Designing an antibody against a Xanthomonas hydroxylase

A surface that mixes exposed hydrocarbon with charged groups poses two problems at once. A binder must cover the nonpolar atoms closely, and it must offer partners to the polar atoms from which it strips water. The target here, a hydroxylase from Xanthomonas, presented such a site, with largely nonpolar strands beside an acidic helix and an arginine-bearing loop.

Target sequence: MKVQYLEIVTCNTEEVCAAYAVQGAEFGEPVPELGNARTAHLAGGGLVGVRAPLRASERPVVRPYWLVEDIESAVSAIVEAGGTVAVPPMELPGRGRCAIYLLGGNDHGLWQR

Starting antibody Fv: VH: EVQLVQSGAEVKKPGSSVKVSCKASGYTFSESSISWVRQAPGQGLEWMGEIIVIFDIPYYAQKFQGRVTITADESTSTAYMELSSLRSEDTAVYYCARKPLFTRKSPYYWGQGTLVTVSS VL: NFMLTQPHSVSESPGKTVTISCTRSSGSDGLRQIQWYQQRPGSAPTTVIYRATNRPSGVPDRFSGSIDSSSNSASLTISGLKTEDEADYYCQSKDYLTMQSVFGGGTKLTVL

In silico complex, binder last:
Amino acid sequence: MKVQYLEIVTCNTEEVCAAYAVQGAEFGEPVPELGNARTAHLAGGGLVGVRAPLRASERPVVRPYWLVEDIESAVSAIVEAGGTVAVPPMELPGRGRCAIYLLGGNDHGLWQR
Amino acid sequence: EVQLVQSGAEVKKPGSSVKVSCKASGYTFSESSISWVRQAPGQGLEWMGEIIVIFDIPYYAQKFQGRVTITADESTSTAYMELSSLRSEDTAVYYCARKPLFTRKSPYYWGQGTLVTVSS
Amino acid sequence: NFMLTQPHSVSESPGKTVTISCTRSSGSDGLRQIQWYQQRPGSAPTTVIYRATNRPSGVPDRFSGSIDSSSNSASLTISGLKTEDEADYYCQSKDYLTMQSVFGGGTKLTVL
């Protein structure tokens, strides 16, 4: 299993980005299709993204998006395992497709390049 | 205990809109979806749409796309369904139902239903 | 974009067993997530089976659910029928790729 995108939702985006920058992360400009997240490359591939909540009620979260070869088959497997799909596969222009699911009281994602 | 209490019966004229409320208690409102289902007299259950409360994302049945709006107010733990451009065929009992998002161990819970009568 | 087909009605005597089928017209996704609801006249529906085979607390163990992947169907089985089981029964399935949900047409169970 490989993390393709690690999404950090926080009211304190600058503080979090600065803390990761001390560890060598290099954050770019906000990416509109990722909810204006600033992203940095992870060692071994993939990205970490740090963004503010898109609504006042959106809670802070750390959401891993697992890399998959076939997101539709992965959604089926997650549902069979008792997961609940919150966001079905959607296009991320230039980046592939992603989905969000809930399992074990936590947020998870899927990412197909 | 999970409880869904809906607003009272309504009588509406064709061409108007109706907004039905569904107040939830006994669980964390944001950790569920709220579905809206209707049943015309003598007919079966018909899914209208749902809202994933924590993401504020509604999904609508294709038949109702453009006429239905589903919203949630987390501060009052209340979901709403608004159906516009009403016709006599929209006469039905409208139900809300709650589905938990974070556990596979819990069934749907249903509201008591709201009769909406559309007549001239 | 799929349909769920149920028999319109079934009837059986008290103490006997009835099986109500729910056949999905297309796609194999979501068969294991089928819900079964009981609706008595004048009442809201209640869940008798969730995720194809699970029985909620308080539902008698004579209610059971099963799947037949080869026919793309699910079934509700009620053994030891009682007159109180007389109701309409609905299956529901969801397409998690489109988030569309569909009810079957319903089955009227008569216990004579």

HC and LC mark the antibody's heavy and light chains, each numbered sequentially and not by an antibody convention. All structures were computed, and every change in binding reflects a model's assessment of the interface, not a measurement.

At the start, HC Phe55 lay against target Ala86 and Ile100, while HC Leu101 and Phe102 covered target Leu102. LC Tyr96, Leu97 and Met99 spread over the target's valines and prolines, and LC Arg32 formed a salt bridge with target Glu80.

The first mutant was HC Phe102Tyr + Arg104Lys, both in the third heavy-chain binding loop. The phenylalanine had touched target Leu102 and Gly105, and the arginine had rested on Gly82 while hydrogen bonding to the Ala81 backbone. Computed binding went up, and this became the running best. The tyrosine kept the ring's packing and added hydrogen bonds to target Arg59 and Asp107, whereas the lysine found no lasting partner. A hydroxyl suits the charged rim of a nonpolar patch and probably helped, although the two replacements were not separated.

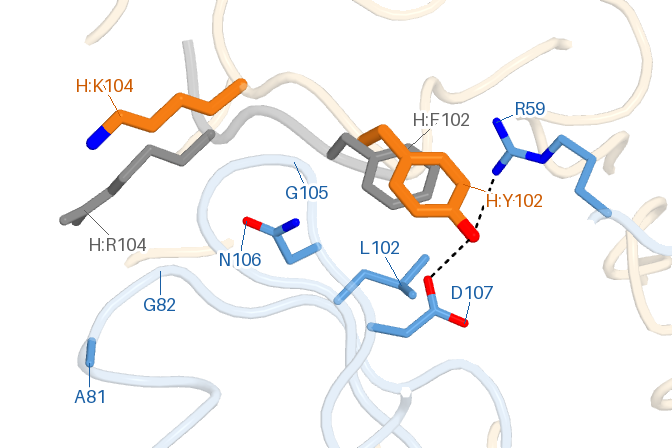
HC Phe102Tyr + Arg104Lys, with old side chains in gray, new ones in orange, and target residues including Arg59, Gly82, Leu102 and Asp107 in blue. Each close-up shows one of several predicted models, with close polar atoms joined by dashes; the description keeps to bonds found in a majority of the models.

Next came HC Ile54Thr + Tyr108Ser. The isoleucine had only grazed target Arg59, and the tyrosine had made no persistent contact. The result was a predicted gain, and both replacements were carried forward. The backbone of HC Thr54 bonded to target Arg55, although HC Asp56 lost its salt bridge to that residue, and the serine stayed off the target. A small polar side chain may sit more comfortably beside this charged loop.

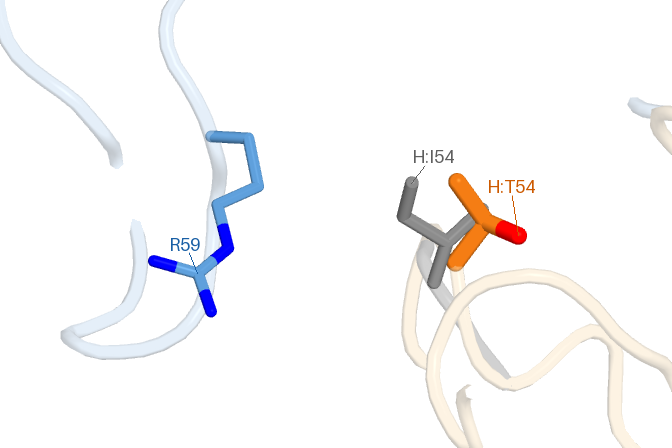
HC Ile54Thr beside target Arg59.

In HC Phe55Lys + Tyr102Phe + Lys105Asn, two aromatic positions changed. HC Phe55 had packed against target Arg63, Ala86 and Ile100, with a backbone bond to Arg55. HC Tyr102 had engaged target Leu102 and Asp107, while HC Lys105 had been free. The modelled interaction was about as strong as before, and the running best stood. The antibody shifted, with HC Phe102 against target Leu102, Leu103 and Gly105, and HC Lys55 forming a salt bridge to target Asp107 despite the nearby positive charge of Arg63. That pairing may have compensated for the lost contacts.

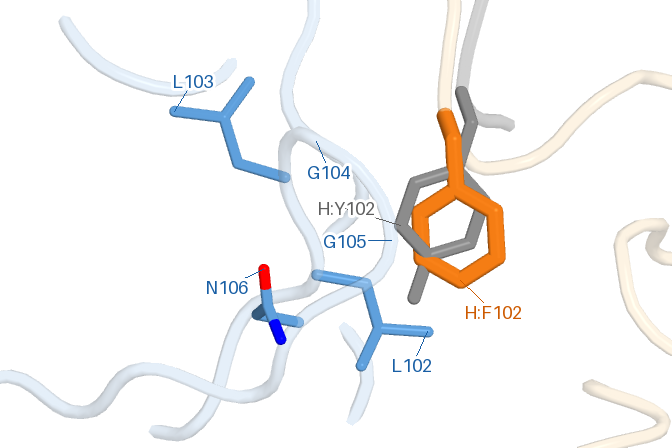
HC Tyr102Phe near target Leu102, Leu103 and Gly105, with the old binder laid onto the new pose.

The mutant HC Thr54Ile + Pro58Ala + Tyr102Phe altered the threonine bonded to target Arg55, a proline outside the interface, and the tyrosine bonded to target Asp107. It produced a large predicted loss. The isoleucine kept the backbone bond and the phenylalanine still packed, but neither engaged Asp107. The missing hydroxyl, this time without a compensating salt bridge, was a plausible contributor.

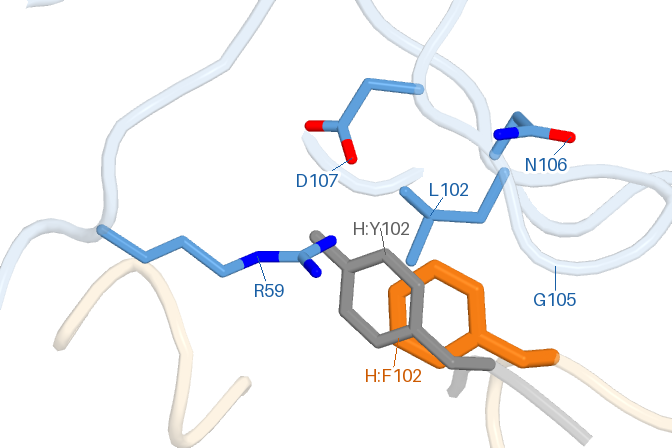
HC Tyr102Phe among target Arg59, Leu102, Gly105 and Asp107.

HC Thr54Gln + HC Asp56Tyr + LC Met99Thr changed two neighbours of target Arg55 and a methionine lying across target Val85 and Pro88. Computed binding went down sharply. The glutamine made only glancing contacts and lacked the backbone bond, the tyrosine stayed against Arg55, and the threonine reached only Pro88. Both the lost bond and the poorer coverage of Val85 may have mattered.

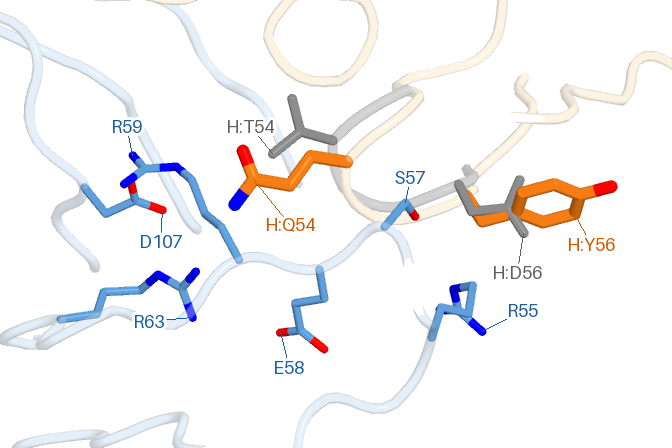
HC Thr54Gln + Asp56Tyr near target Arg55, Ser57, Arg63 and Asp107.

With HC Pro100Ala + Leu101Val, the old proline had no regular partner, and the old leucine had leaned on target Leu102. Predicted binding was essentially unchanged, so the pair was not kept. The alanine brushed target Thr84, while the valine packed against Thr84 and Leu102 and bonded to Thr84 through its own backbone. A smaller aliphatic group apparently sufficed in this setting.

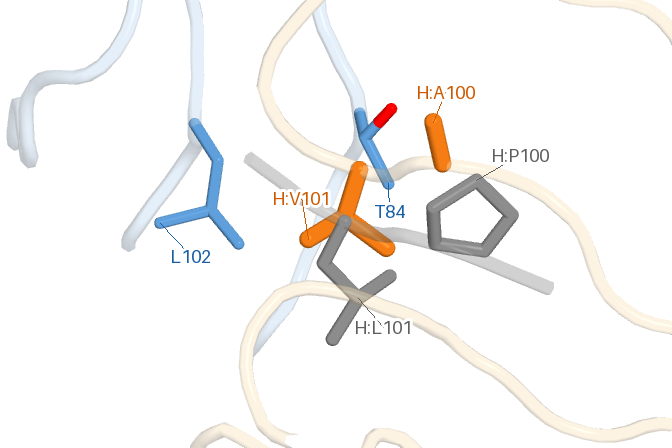
HC Pro100Ala + Leu101Val beside target Thr84 and Leu102.

HC Ser30Arg + Glu31Asp + Pro100Ala replaced three residues that had no stable hold on the target. The modelled interaction got stronger, and all three entered the running best. HC Arg30 bonded to the backbone of target Ser57 and lay against Arg59 despite their like charges. The aspartate remained free, and the alanine skimmed target Thr84. Elsewhere, HC Phe55 reached target Leu102, and HC Leu101 and Tyr102 gained backbone bonds to target Thr84 and Gly104, respectively. Longer reach at HC position 30 and better seating of the other loops could each have contributed.

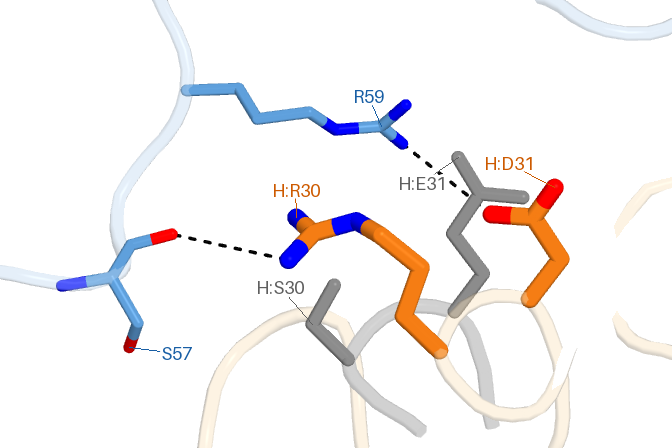
HC Ser30Arg + Glu31Asp near target Ser57 and Arg59.

The next mutant, HC Phe55Tyr + Tyr102Leu, concerned both rings on target Leu102. The phenylalanine had also covered target Arg63, Ala86 and Ile100, and the tyrosine had bonded to Gly104, Gly105 and Asp107. A large predicted loss followed. HC Tyr55 acquired a bond to target Asp107, but HC Leu102 touched only Gly105. A hydrogen bond from another position seemingly could not make up for the lost ring and backbone pairing.

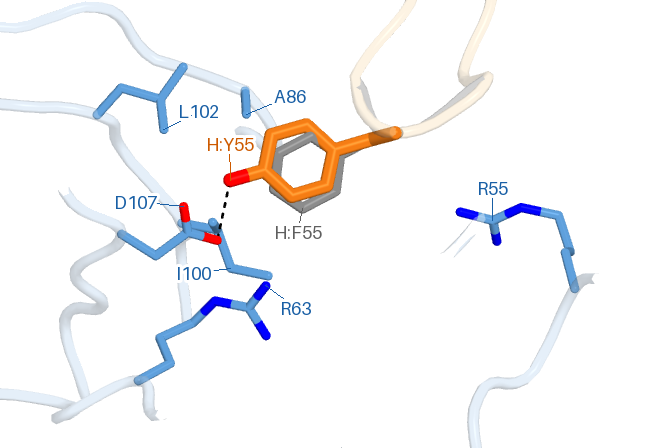
HC Phe55Tyr among target Arg63, Ala86, Ile100, Leu102 and Asp107.

In HC Tyr59Asn + HC Leu101Phe + LC Tyr96Leu, the heavy-chain tyrosine had bonded to the target's Ala86 backbone and covered Pro88. The leucine had met target Thr84 and Leu102, and the light-chain tyrosine Val79 and Val85. The modelled interaction got much weaker. The asparagine lost contact, LC Leu96 traded target Val85 for Val75, and although the phenylalanine still packed, neighbouring HC Tyr102 lost its backbone bonds. Shorter side chains probably left gaps, while the new ring may have displaced its loop.

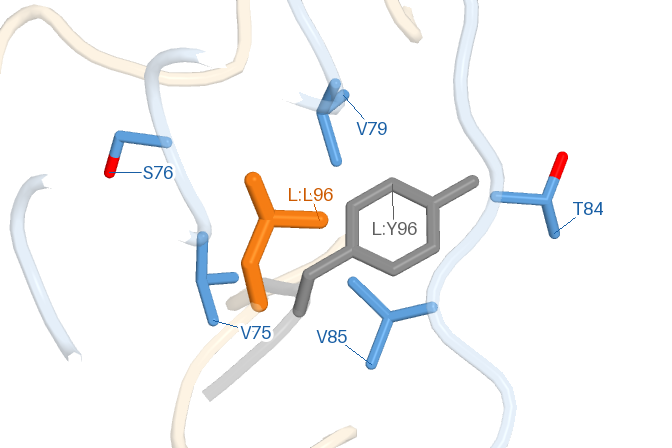
LC Tyr96Leu near target Val75, Val79 and Val85.

LC Arg32Asn + Leu97Ile + Met99Trp involved the salt bridge to target Glu80, the leucine on target Glu72, Val75 and Pro89, and the methionine on Val85 and Pro88. Computed binding went down. The asparagine bonded to the helix backbone instead, the isoleucine kept the same partners, and the tryptophan also reached target Ala86, to which HC Tyr59 lost its bond. The missing charge pair or crowding by the indole could account for this.

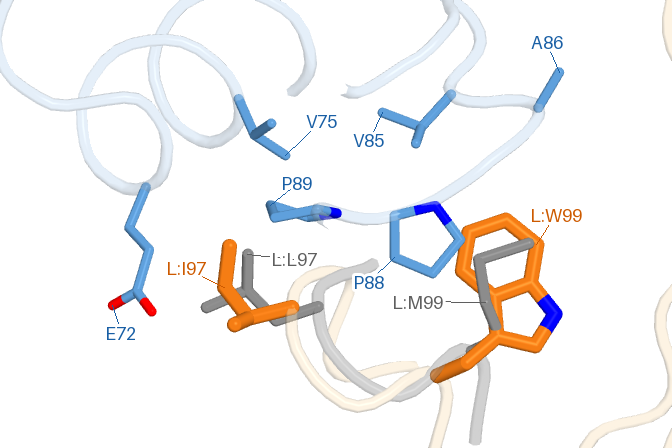
LC Leu97Ile + Met99Trp beside target Val75, Val85, Ala86, Pro88 and Pro89.

HC Phe55Ser + Tyr102Phe changed the ring over target Ala86 and Ile100 together with the partner of target Asp107. The predicted loss was large. The antibody adopted a different pose, with the serine bonded to the target's Val85 backbone and the phenylalanine on helix residues Val75 and Ser76. The ring and hydroxyl that were removed had probably helped to fix its orientation.

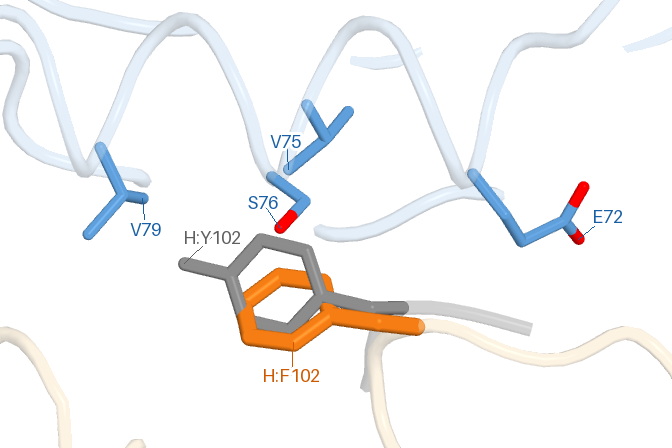
HC Tyr102Phe near target Val75 and Ser76, with the old binder laid onto the new pose.

HC Tyr102Ser + LC Gln33Val + LC Arg51Leu altered the tyrosine on the target's Gly105 loop and two side chains bonded to the backbone of target Val79 and Glu80. Computed binding fell steeply. The serine retained only a backbone bond to Gly105, the valine scarcely reached Val79, and the leucine had no partner. Losing aromatic packing along with polar contacts to the helix was the likely cause.

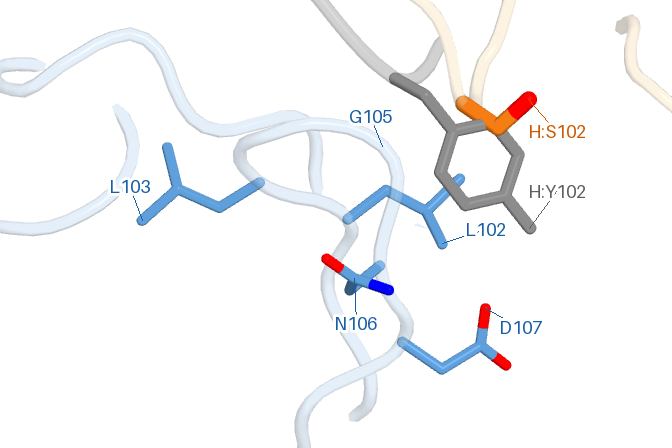
HC Tyr102Ser beside target Leu102, Gly105, Asn106 and Asp107.

In HC Thr54Ile + Leu101Ile + Lys104Arg, the threonine had bonded to target Arg55, the leucine had met Thr84 and Leu102, and the lysine had touched Gly82. The modelled interaction became far weaker. HC Ile101 and Arg104 preserved their positions' contacts, but HC Ile54 lacked the Arg55 bond, and the unchanged HC Tyr102 lost its bonds to target Gly105 and Asp107. Even conservative replacements can apparently unseat a neighbour.

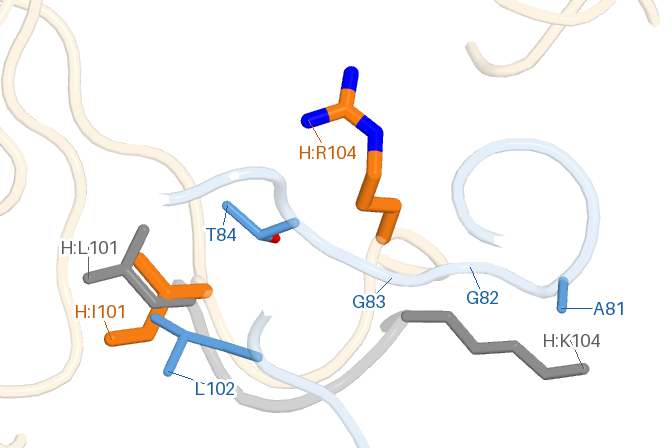
HC Leu101Ile + Lys104Arg near target Gly82, Thr84 and Leu102.

Then came HC Val53Ile + Tyr102Phe + Lys104Arg. The valine had been out of contact, the tyrosine had held the target's Gly105 loop and Asp107, and the lysine had rested on Gly82. This brought a large predicted loss. The isoleucine stayed clear of the target and the arginine only grazed Ala81. The phenylalanine still covered target Leu102 and Gly105 but made none of the tyrosine's hydrogen bonds, suggesting that packing alone was insufficient.

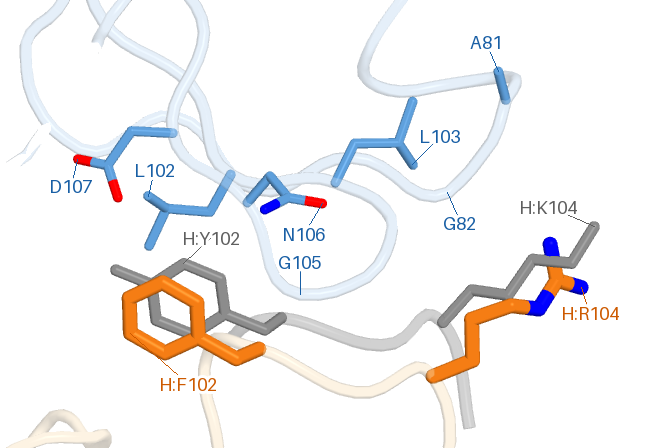
HC Tyr102Phe + Lys104Arg among target Ala81, Gly82, Leu102, Gly105 and Asp107.

HC Arg30Leu + LC Arg51Tyr exchanged arginines that had bonded to the backbone of target Ser57 and Glu80, respectively. Computed binding held roughly level, and the running best was retained. Both bonds disappeared, but the leucine still lay against target Arg59 and the tyrosine brushed Thr84. At HC position 30, packing may therefore have counted for more than charge or hydrogen bonding.

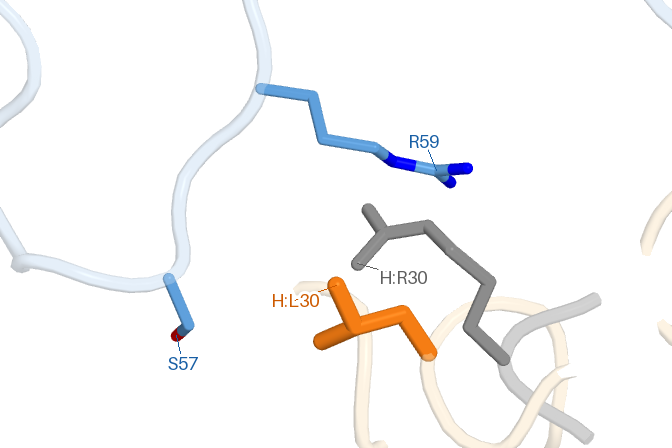
HC Arg30Leu beside target Ser57 and Arg59.

In HC Leu101Lys + LC Arg51Asn, the leucine had engaged target Thr84 and Leu102, and the arginine the Glu80 backbone. Predicted binding dropped greatly. The lysine made only marginal contact, the asparagine made none, and HC Thr54 and Asp56 let go of target Arg55. Since the Glu80 backbone bond had just appeared dispensable, placing a charge beside nonpolar target Leu102 was the likelier problem.

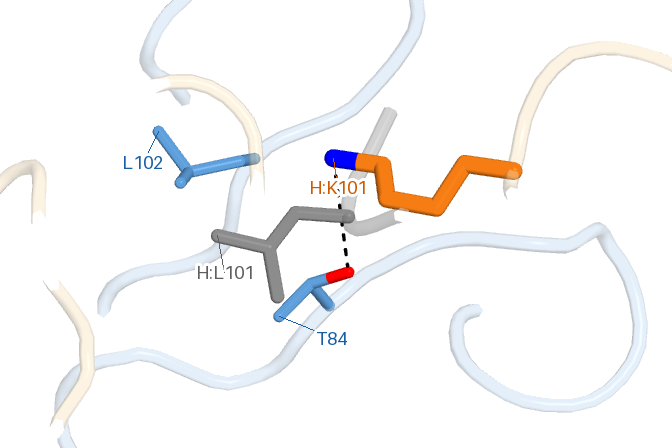
HC Leu101Lys near target Thr84 and Leu102, with the old binder laid onto the new pose.

HC Leu101His + HC Tyr102Ile + LC Arg32Ser replaced the adjacent residues covering target Leu102 and the arginine paired with target Glu80. The modelled interaction weakened greatly. The histidine lost contact, the isoleucine moved to target Gly82, and the serine offered Glu80 a hydrogen bond in place of a salt bridge. Displacement of the heavy-chain loop probably explained much of the loss.

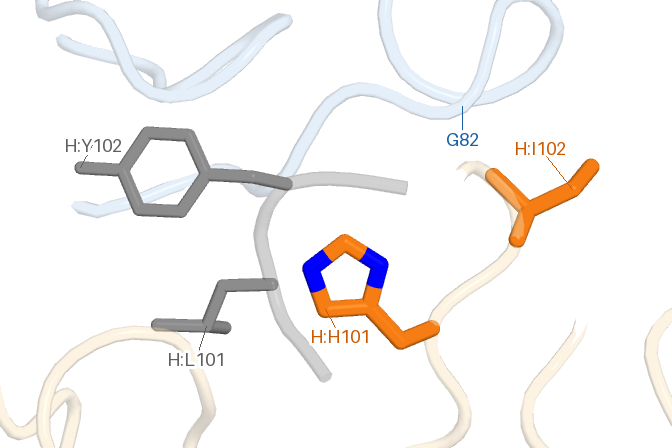
HC Leu101His + Tyr102Ile near target Gly82, with the old binder laid onto the new pose.

The best design overall was thus the seventh mutant, which carried HC Ser30Arg + Glu31Asp + Ile54Thr + Pro100Ala + Phe102Tyr + Arg104Lys + Tyr108Ser and the original light chain. It showed a large predicted gain over the start, and its interface was modelled with confidence.

Final sequence: VH: EVQLVQSGAEVKKPGSSVKVSCKASGYTFRDSSISWVRQAPGQGLEWMGEIIVTFDIPYYAQKFQGRVTITADESTSTAYMELSSLRSEDTAVYYCARKALYTKKSPSYWGQGTLVTVSS VL: NFMLTQPHSVSESPGKTVTISCTRSSGSDGLRQIQWYQQRPGSAPTTVIYRATNRPSGVPDRFSGSIDSSSNSASLTISGLKTEDEADYYCQSKDYLTMQSVFGGGTKLTVL

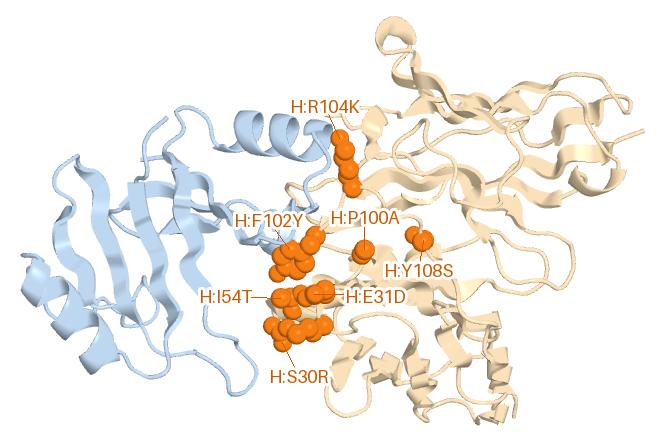
The whole final complex, with the target in pale blue, the binder in pale orange, and side chains that differ from the start as orange spheres.

The predictions favored a nonpolar centre with well-placed polar contacts around it. Phenylalanine at HC 55 covered target Ala86, Ile100 and Leu102, helped at Leu102 by leucine at HC 101, where valine was tolerated in one combination. Tyrosine at HC 102 combined ring packing, backbone pairing and a hydrogen bond to target Asp107. Beside the target's arginine loop, the preferred designs had a small polar threonine at HC 54 and a side chain at HC 30 long enough to reach Arg59. They also retained HC Tyr59 and LC Tyr96, Leu97 and Met99 over the target's valines and prolines, LC Gln33 on the helix backbone, and a positive LC Arg32 opposite target Glu80.

The predictions disfavored mutants that put charged or aromatic side chains at HC 101, shortened the residues covering target Val85 and Pro88, or gave up the Glu80 salt bridge. Every mutant that removed HC Tyr102 suffered a large predicted loss, except the one in which a lysine paired with target Asp107. Because replacements always came in groups, these preferences were inferences, firmest where several different mutants agreed.